# Refining a minibinder against MobC, round by round

A glycine sits partway along a helix of the target, leaving the backbone exposed among bulkier hydrophobic neighbours. That target is the plasmid mobilization relaxosome protein MobC from Salipiger sp. IMCC34102, and its designed partner was a 92-residue minibinder. Binding was never measured: every structure and effect described here came from a structure prediction model.

Target sequence: MPKGTKSASHSERRQKTHTVIYRLTPGEVAVLRKAAADTGRAGLNDWARAVALEAAGRPEMSRPVLVRIVGELGRIGVNINQIARHANTHRKVGLEEELKRNLHLMEDAMAQITDALG

Starting binder: EEEEEEEEELEEKIPKKINKFQKPLKALIGILLAKLRKADDDDDDDDDDDDEDEERKALRKELMKLFKPAKKPLLEIIEISKELEEIEEEEQ

The binder laid two helices, joined by an acidic loop, along the target. Its helix 1 covered target residues from R63 to A84, passing the glycine, G77. Its helix 2 ran from target L117 to the region around L95. Each round was built on, and compared with, the best design so far, called the baseline.

## Round 1: S81->A

When S81->A was applied, predicted binding strengthened. Serine and alanine at this helix 2 position both rested against target L95, so the contacts alone did not explain the gain. Alanine favors helices and brings no hydroxyl to a greasy neighbour, either of which may have helped. The variant became the baseline.

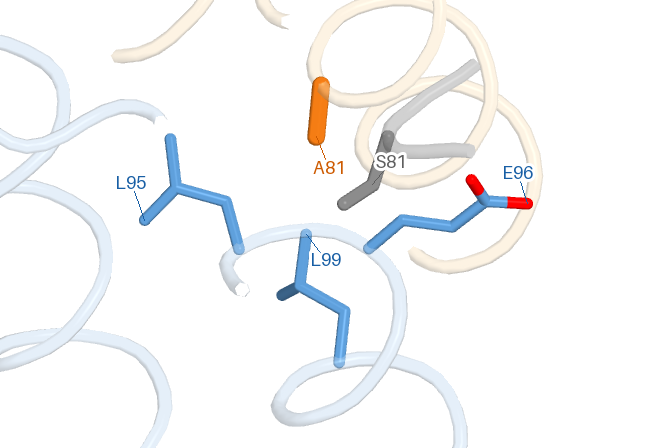
S81->A near target L95, E96 and L99, with the old side chain gray, the new one orange and target residues blue. Here and below, any dashes link polar atoms that lie close in one sampled model; some don't hold up in repeat predictions, and the text doesn't count them.

## Round 2: R56->D/E88->I

The R56->D/E88->I pair sharply reduced predicted affinity. In helix 2, R56 had leaned on target L117 and hydrogen-bonded to its backbone, while E88 had touched target K92. Aspartate is shorter than arginine and cannot donate that bond, a possible cause. However, the variant could not be placed reliably, and the two effects could not be separated. Both substitutions were dropped.

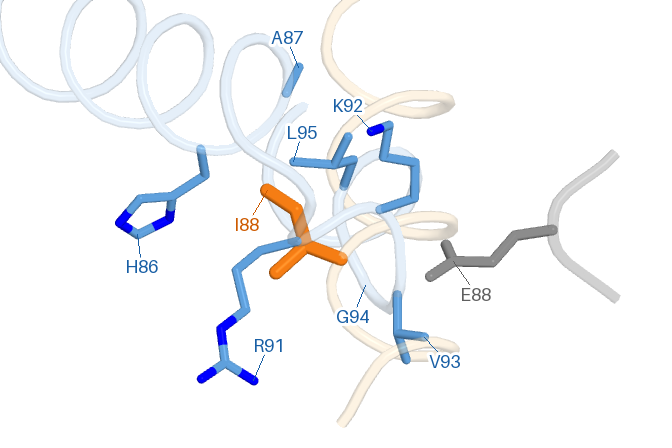
E88->I, overlaid on the earlier pose, near target R91, K92 and V93.

## Round 3: E85->D

By the model's reckoning, the E85->D variant was a weaker binder than the baseline. E85, late in helix 2, had lain against target K92 and V93 and hydrogen-bonded to the backbone of G94, L95 and E96. Aspartate, one methylene shorter, kept only an unfavorable proximity to the acidic E96. The binder shifted, and its E88 left target K92. Reach seemed to matter in this setting, and glutamate stayed.

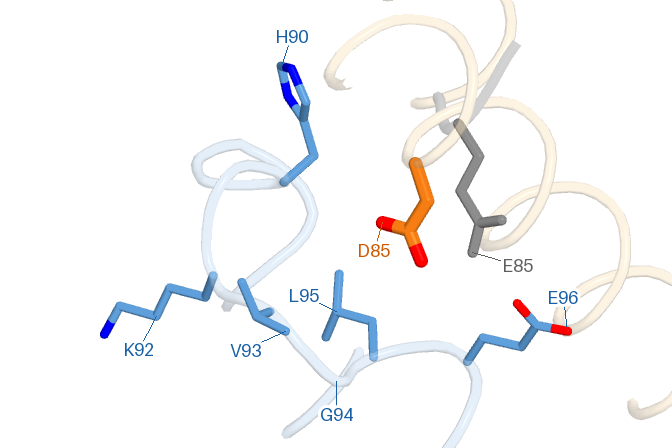
E85->D beside target K92, V93, G94, L95 and E96.

## Round 4: E11->K/L28->M/E91->L

With E11->K/L28->M/E91->L in place, the binder was expected to hold the target more tightly. The contacts offered little explanation. In helix 1, K11 gave up glutamate's salt bridge to target K92 and sat near the like-charged R91. M28 grazed target M110 and I113 as well as L73, which leucine had already brushed. Binder position 91 made no lasting contact either way. All three were carried forward, with none individually credited.

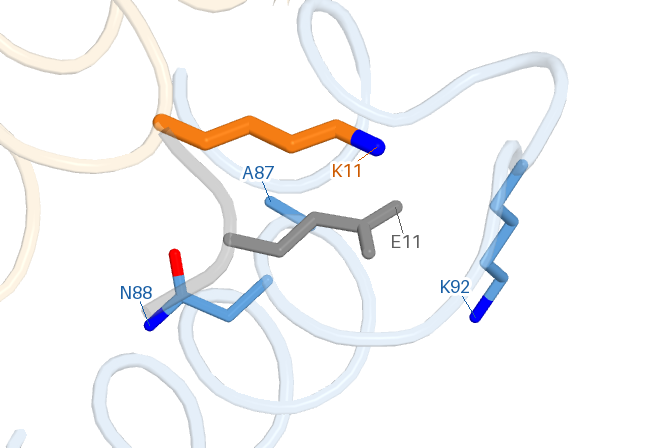
E11->K near target A87, N88 and K92.

## Round 5: E7->A/F21->L/E85->L

The E7->A/F21->L/E85->L combination greatly lowered computed affinity and left no dependable pose. In helix 1, E7 had formed a salt bridge with target R91, and F21 had spanned target I80 and M106. E85 had bonded to the backbone of target L95 and E96. Losing the charge pair, the aromatic ring or the hydrogen bonds could each have been costly. The baseline stood.

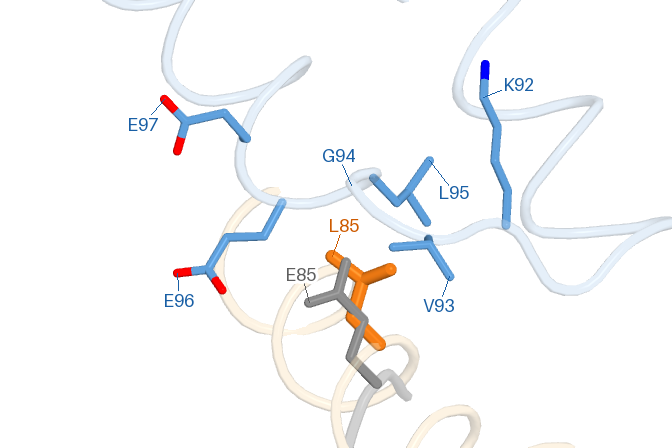
E85->L, overlaid on the earlier pose, beside target K92 through E97.

## Round 6: D40->F/R56->A

The model rated the D40->F/R56->A variant a far weaker binder and could not settle its position. D40, in helix 1, had paired with target R63, and R56 had gripped target L117 and its backbone. Neither phenylalanine nor alanine can supply such polar interactions, so this end of the interface may have lost its anchoring. Neither was kept.

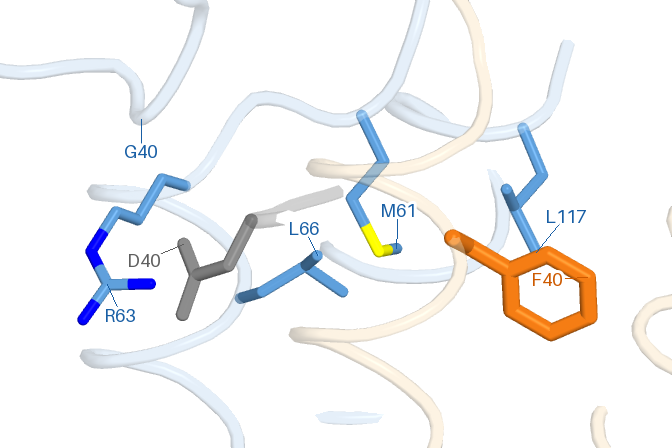
D40->F, overlaid on the earlier pose, near target M61, R63 and L66.

## Round 7: F67->Y/L74->A

Once F67->Y/L74->A was introduced, predicted binding fell steeply, with no trustworthy placement. Both positions lay on the contact face of helix 2, F67 against target M106, E107 and M110, and L74 against target I80 and L103. Tyrosine may have pushed a hydroxyl into a mostly nonpolar patch, or alanine may have left a cavity. The pair was discarded.

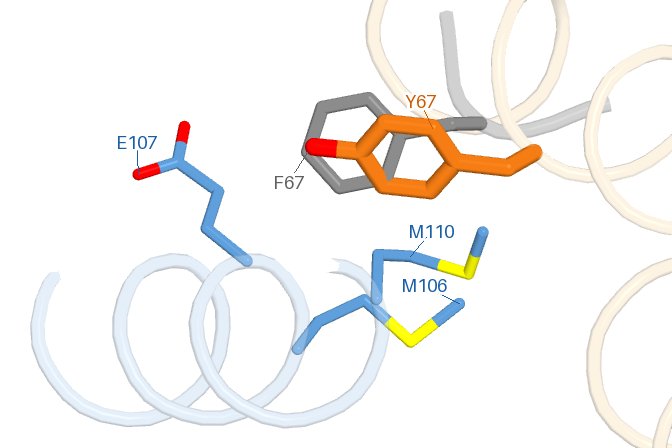
F67->Y with target M106, E107 and M110.

## Round 8: E7->Y/D45->W

The E7->Y/D45->W pair was roughly neutral for predicted affinity. Y7 only brushed target R91, where glutamate had made a salt bridge. In the loop, W45 removed a like-charge approach to target D46 but found no stable partner. Either the effects cancelled or the E7 bridge mattered little. The baseline was unchanged.

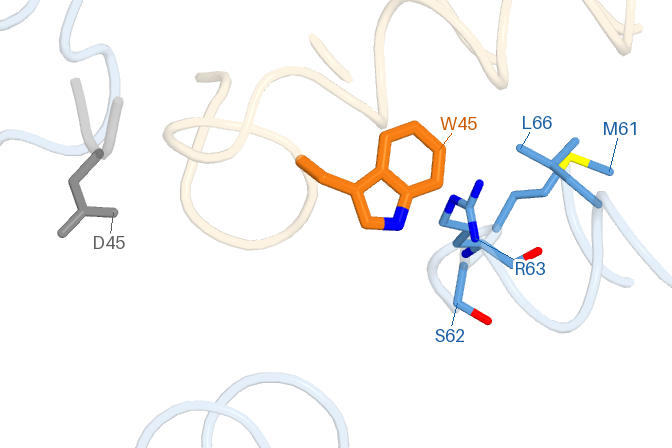
D45->W near target M61, S62, R63 and L66, with the old binder overlaid on the new pose.

## Round 9: E85->Q

In the model, the E85->Q variant bound far more weakly than the baseline. Glutamine is about the size of glutamate and should have relieved repulsion from target E96, yet it lost the bonds to the L95 and E96 backbone and held no consistent contact. Backbone NH groups attract carboxylates, so this lone substitution suggested that the charge was worth more than the repulsion cost. E85 remained.

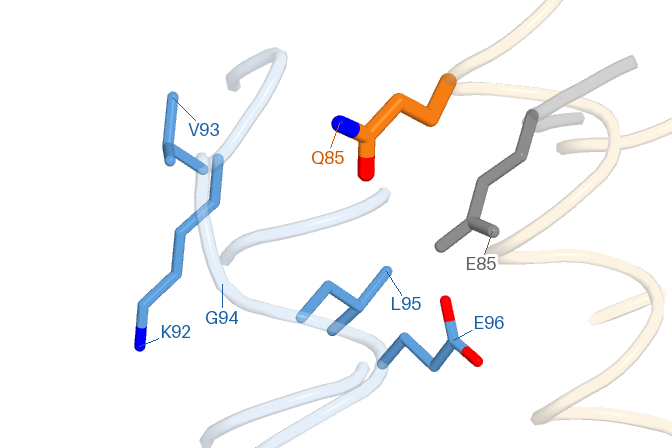
E85->Q beside target K92, V93, G94, L95 and E96.

## Round 10: D47->S/I78->K

When D47->S/I78->K was applied, computed binding weakened drastically and the pose became uncertain. Loop residue D47 had bonded to target K16 through its own backbone, which serine could in principle also do. I78, in helix 2, had nestled among target L99, K100 and L103. Putting a positive charge among leucines and beside another lysine was the likelier problem, though it was not tested alone. Both were dropped.

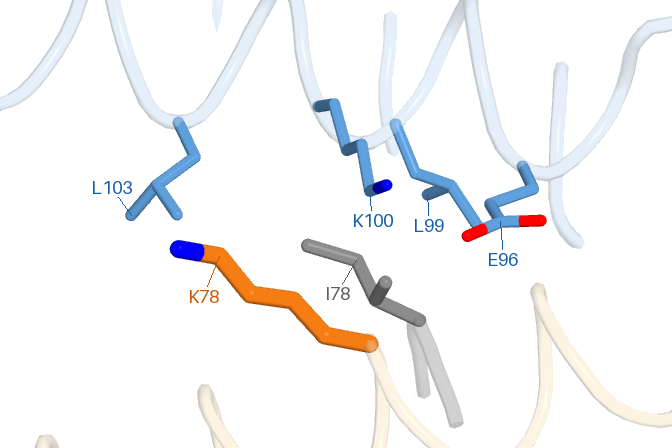
I78->K, overlaid on the earlier pose, among target E96, L99, K100 and L103.

## Round 11: D50->E/E85->D

The D50->E/E85->D pair enhanced predicted affinity. Loop position 50 skimmed target Q15 with either residue. D85 now lay against target V93, G94 and L95, and extended glutamate's backbone hydrogen bonding to include G94 alongside L95 and E96. Binder K11 also gained contact with target A87, and binder L84 with target L95.

The same aspartate had lost its hydrogen bonds in round 3, before the substitutions at 11, 28, 91 and 50. Its fit apparently depended on the rest of the binder. This variant became the baseline.

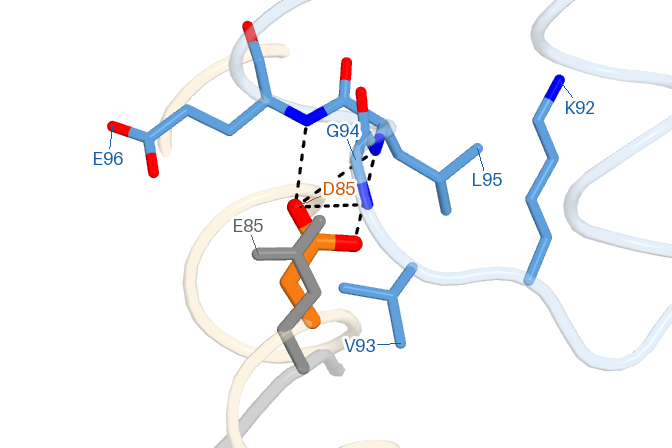
E85->D with the target stretch from K92 to E96.

## Round 12: E52->D/D85->Q

By the model's estimate, the E52->D/D85->Q variant was a weaker binder than the baseline. Position 52, early in helix 2, lost only a faint touch on target Q15. Q85 lost the backbone hydrogen bonds and merely grazed target E96, while binder L84 and E89 came away from target L95 and V93. As in round 9, an amide seemed a poor stand-in for the carboxylate. Neither substitution was retained.

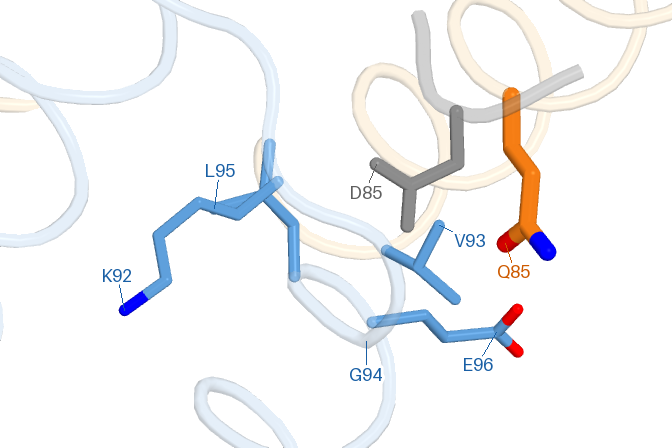
D85->Q beside target K92, V93, G94, L95 and E96.

## Round 13: D49->H/E54->K/R56->K

With D49->H/E54->K/R56->K, predicted binding persisted about unchanged. H49 gave up glancing loop contacts with target R13, R14 and Q15, and position 54 stayed free of the target. K56 rested on target L117 as arginine had. Set beside rounds 2 and 6, this hinted that a long, basic side chain suited position 56. The baseline was kept.

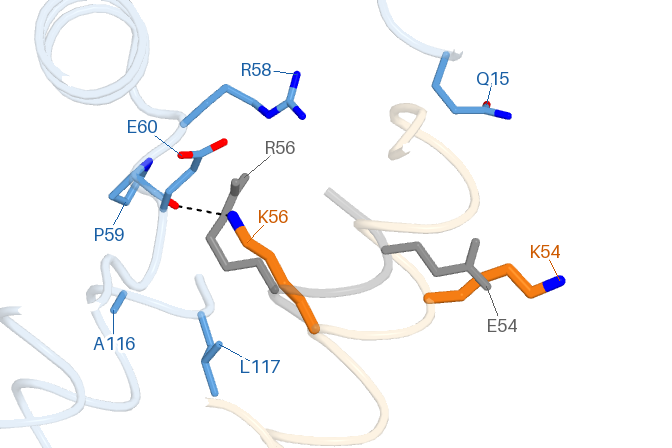
R56->K and E54->K near target R58, E60, A116 and L117.

## Round 14: D47->L/E50->D

The D47->L/E50->D pair had little effect on computed affinity. Within the loop, L47 picked up a faint contact with target Q15 and D50 lost one, while binder E52 formed a salt bridge with target R49. Reversing position 50 at no apparent cost suggested that D85 had mattered more in round 11, although L47 could have masked a loss. The variant was not adopted.

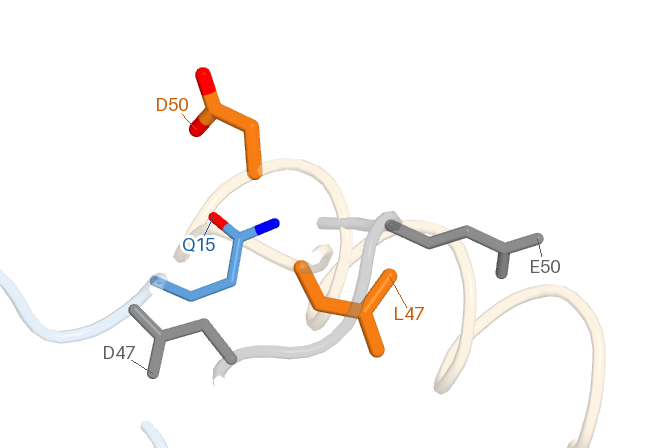
D47->L and E50->D near target Q15, with the old binder overlaid on the new pose.

## Round 15: I29->F/L32->I/K35->M

The model judged the I29->F/L32->I/K35->M variant a much weaker binder, with no credible pose. Along helix 1, I29 had met target L73, L32 had met V70, and K35 had met L66. All the replacements were hydrophobic, so greasiness alone was not enough. A bulkier ring or altered branching may have spoiled the fit between helices. All three were dropped.

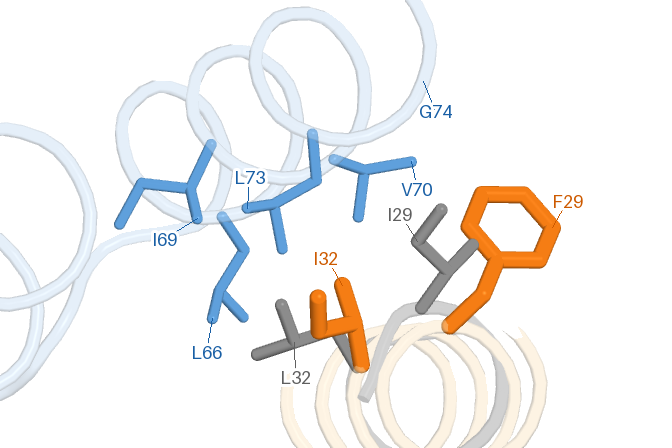
L32->I and I29->F, overlaid on the earlier pose, facing target L66, V70 and L73.

## Round 16: Q22->R/D43->R

When Q22->R/D43->R was applied, modelled binding weakened. Q22, in helix 1, had hydrogen-bonded to target N81 and the exposed backbone of G77, whereas arginine only just reached N81. Loop position 43 had no regular partner before or after. Glutamine's compact amide, both donor and acceptor, probably matched this spot better than a long cation. The baseline stood.

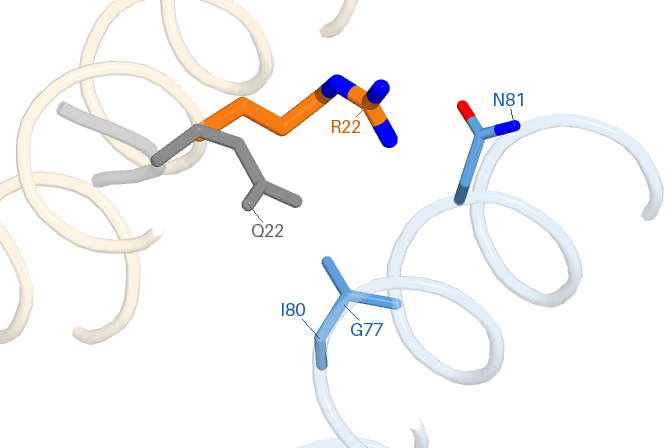
Q22->R facing target G77, I80 and N81.

## Round 17: D47->A/D49->E

The D47->A/D49->E pair left predicted affinity essentially level. In the loop, A47 brushed target Q15, and E49 traded light contacts with target R13, R14 and Q15 for a salt bridge to R58. Charge pairs on flexible, exposed loops often add little, which may explain the result. Neither was carried forward.

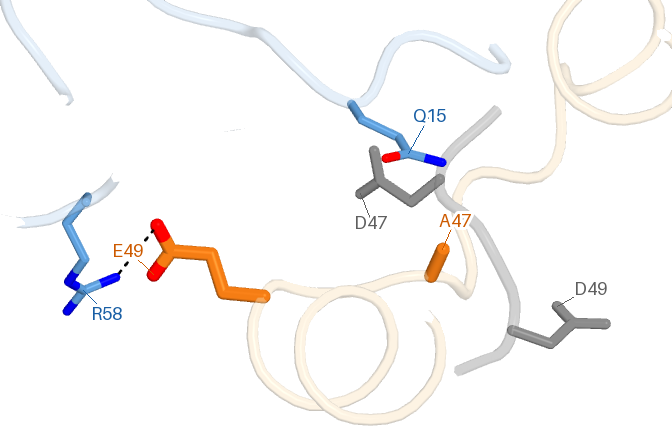
D47->A and D49->E near target Q15 and R58, with the old binder overlaid on the new pose.

## Round 18: A39->M/R60->L

By the model's reckoning, the A39->M/R60->L variant was a stronger binder than the baseline. In helix 1, M39 reached target R63, which alanine had not engaged. In helix 2, L60 lay against target L117 as arginine had, but without a charge. Either could have improved nonpolar packing at this end, although binder K11 lost touch with target A87 at the other. Both entered the baseline.

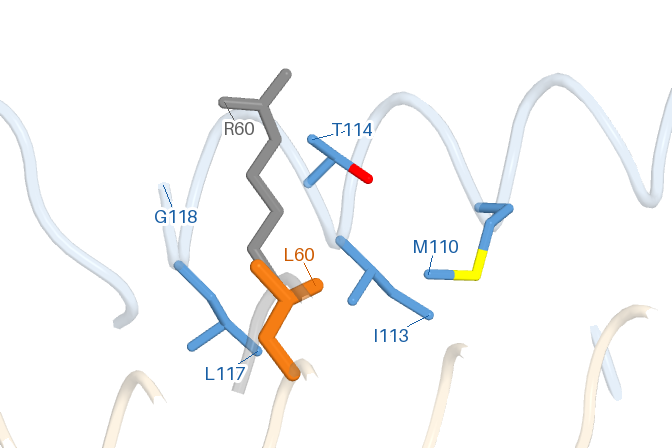
R60->L near target M110, I113, T114 and L117.

## Round 19: Q22->F/D53->E

With Q22->F/D53->E applied, predicted binding dropped sharply and the binder shifted. F22 abandoned the hydrogen bonds to target G77 and N81 and settled against I80, I83 and L99. E53, in helix 2, newly bonded to the backbone of target M61 but crowded the like-charged E60. Meanwhile, binder F21 lost target I80 and M106, and binder L25 lost target L73. The new contacts seemed to come at the expense of the established alignment, and the pair was discarded.

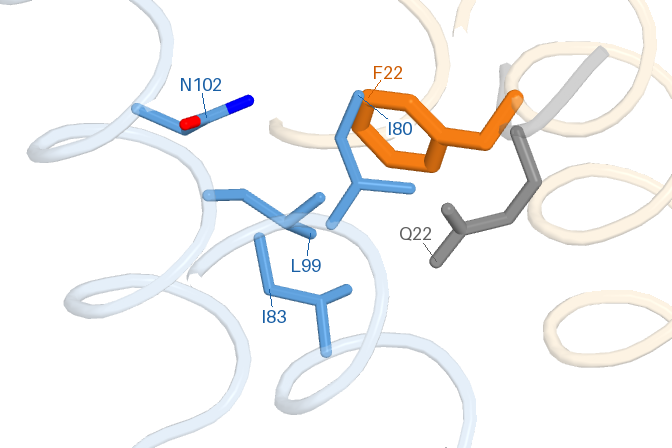
Q22->F near target I80, I83, L99 and N102, with the old binder overlaid on the new pose.

## The resulting design

The best design came from round 18 and carried E11->K/L28->M/A39->M/D50->E/R60->L/S81->A/E85->D/E91->L. It was predicted to bind far better than the starting sequence, with a confidently modelled interface.

Final binder: EEEEEEEEELKEKIPKKINKFQKPLKAMIGILLAKLRKMDDDDDDDDDDEDEDEERKALLKELMKLFKPAKKPLLEIIEIAKELDEIEEELQ

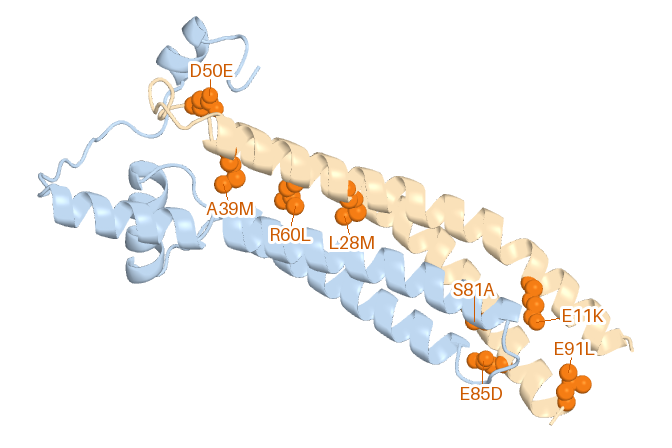
The final complex, with the target pale blue, the binder pale orange and side chains that differ from the start as orange spheres.

## What this target wants

The predictions favored a closely fitted hydrophobic face on both binder helices. In helix 1, F21, L25, I29, L32, L33 and L36 covered the target surface from L66 to I80. In helix 2, L59, L60, M64, F67, L74, I77 and I78 covered target L99, L103, M106, M110 and L117, with a small alanine preferred to serine at 81. Variants that reshaped this core or put a charge in it fared badly, though always with several substitutions at once.

Polar groups appeared to fix the alignment. The best-supported was a carboxylate at binder position 85, facing the target backbone from G94 to E96, with aspartate or glutamate preferred according to context. The predictions also favored keeping Q22 opposite target G77 and N81, D40 opposite target R63, and a long basic residue at 56 beside target L117.

The changes to avoid, on this computed evidence, were neutralizing position 85, enlarging Q22, shortening the side chain at 56 and disturbing the core. Exchanges in the acidic loop offered little on their own.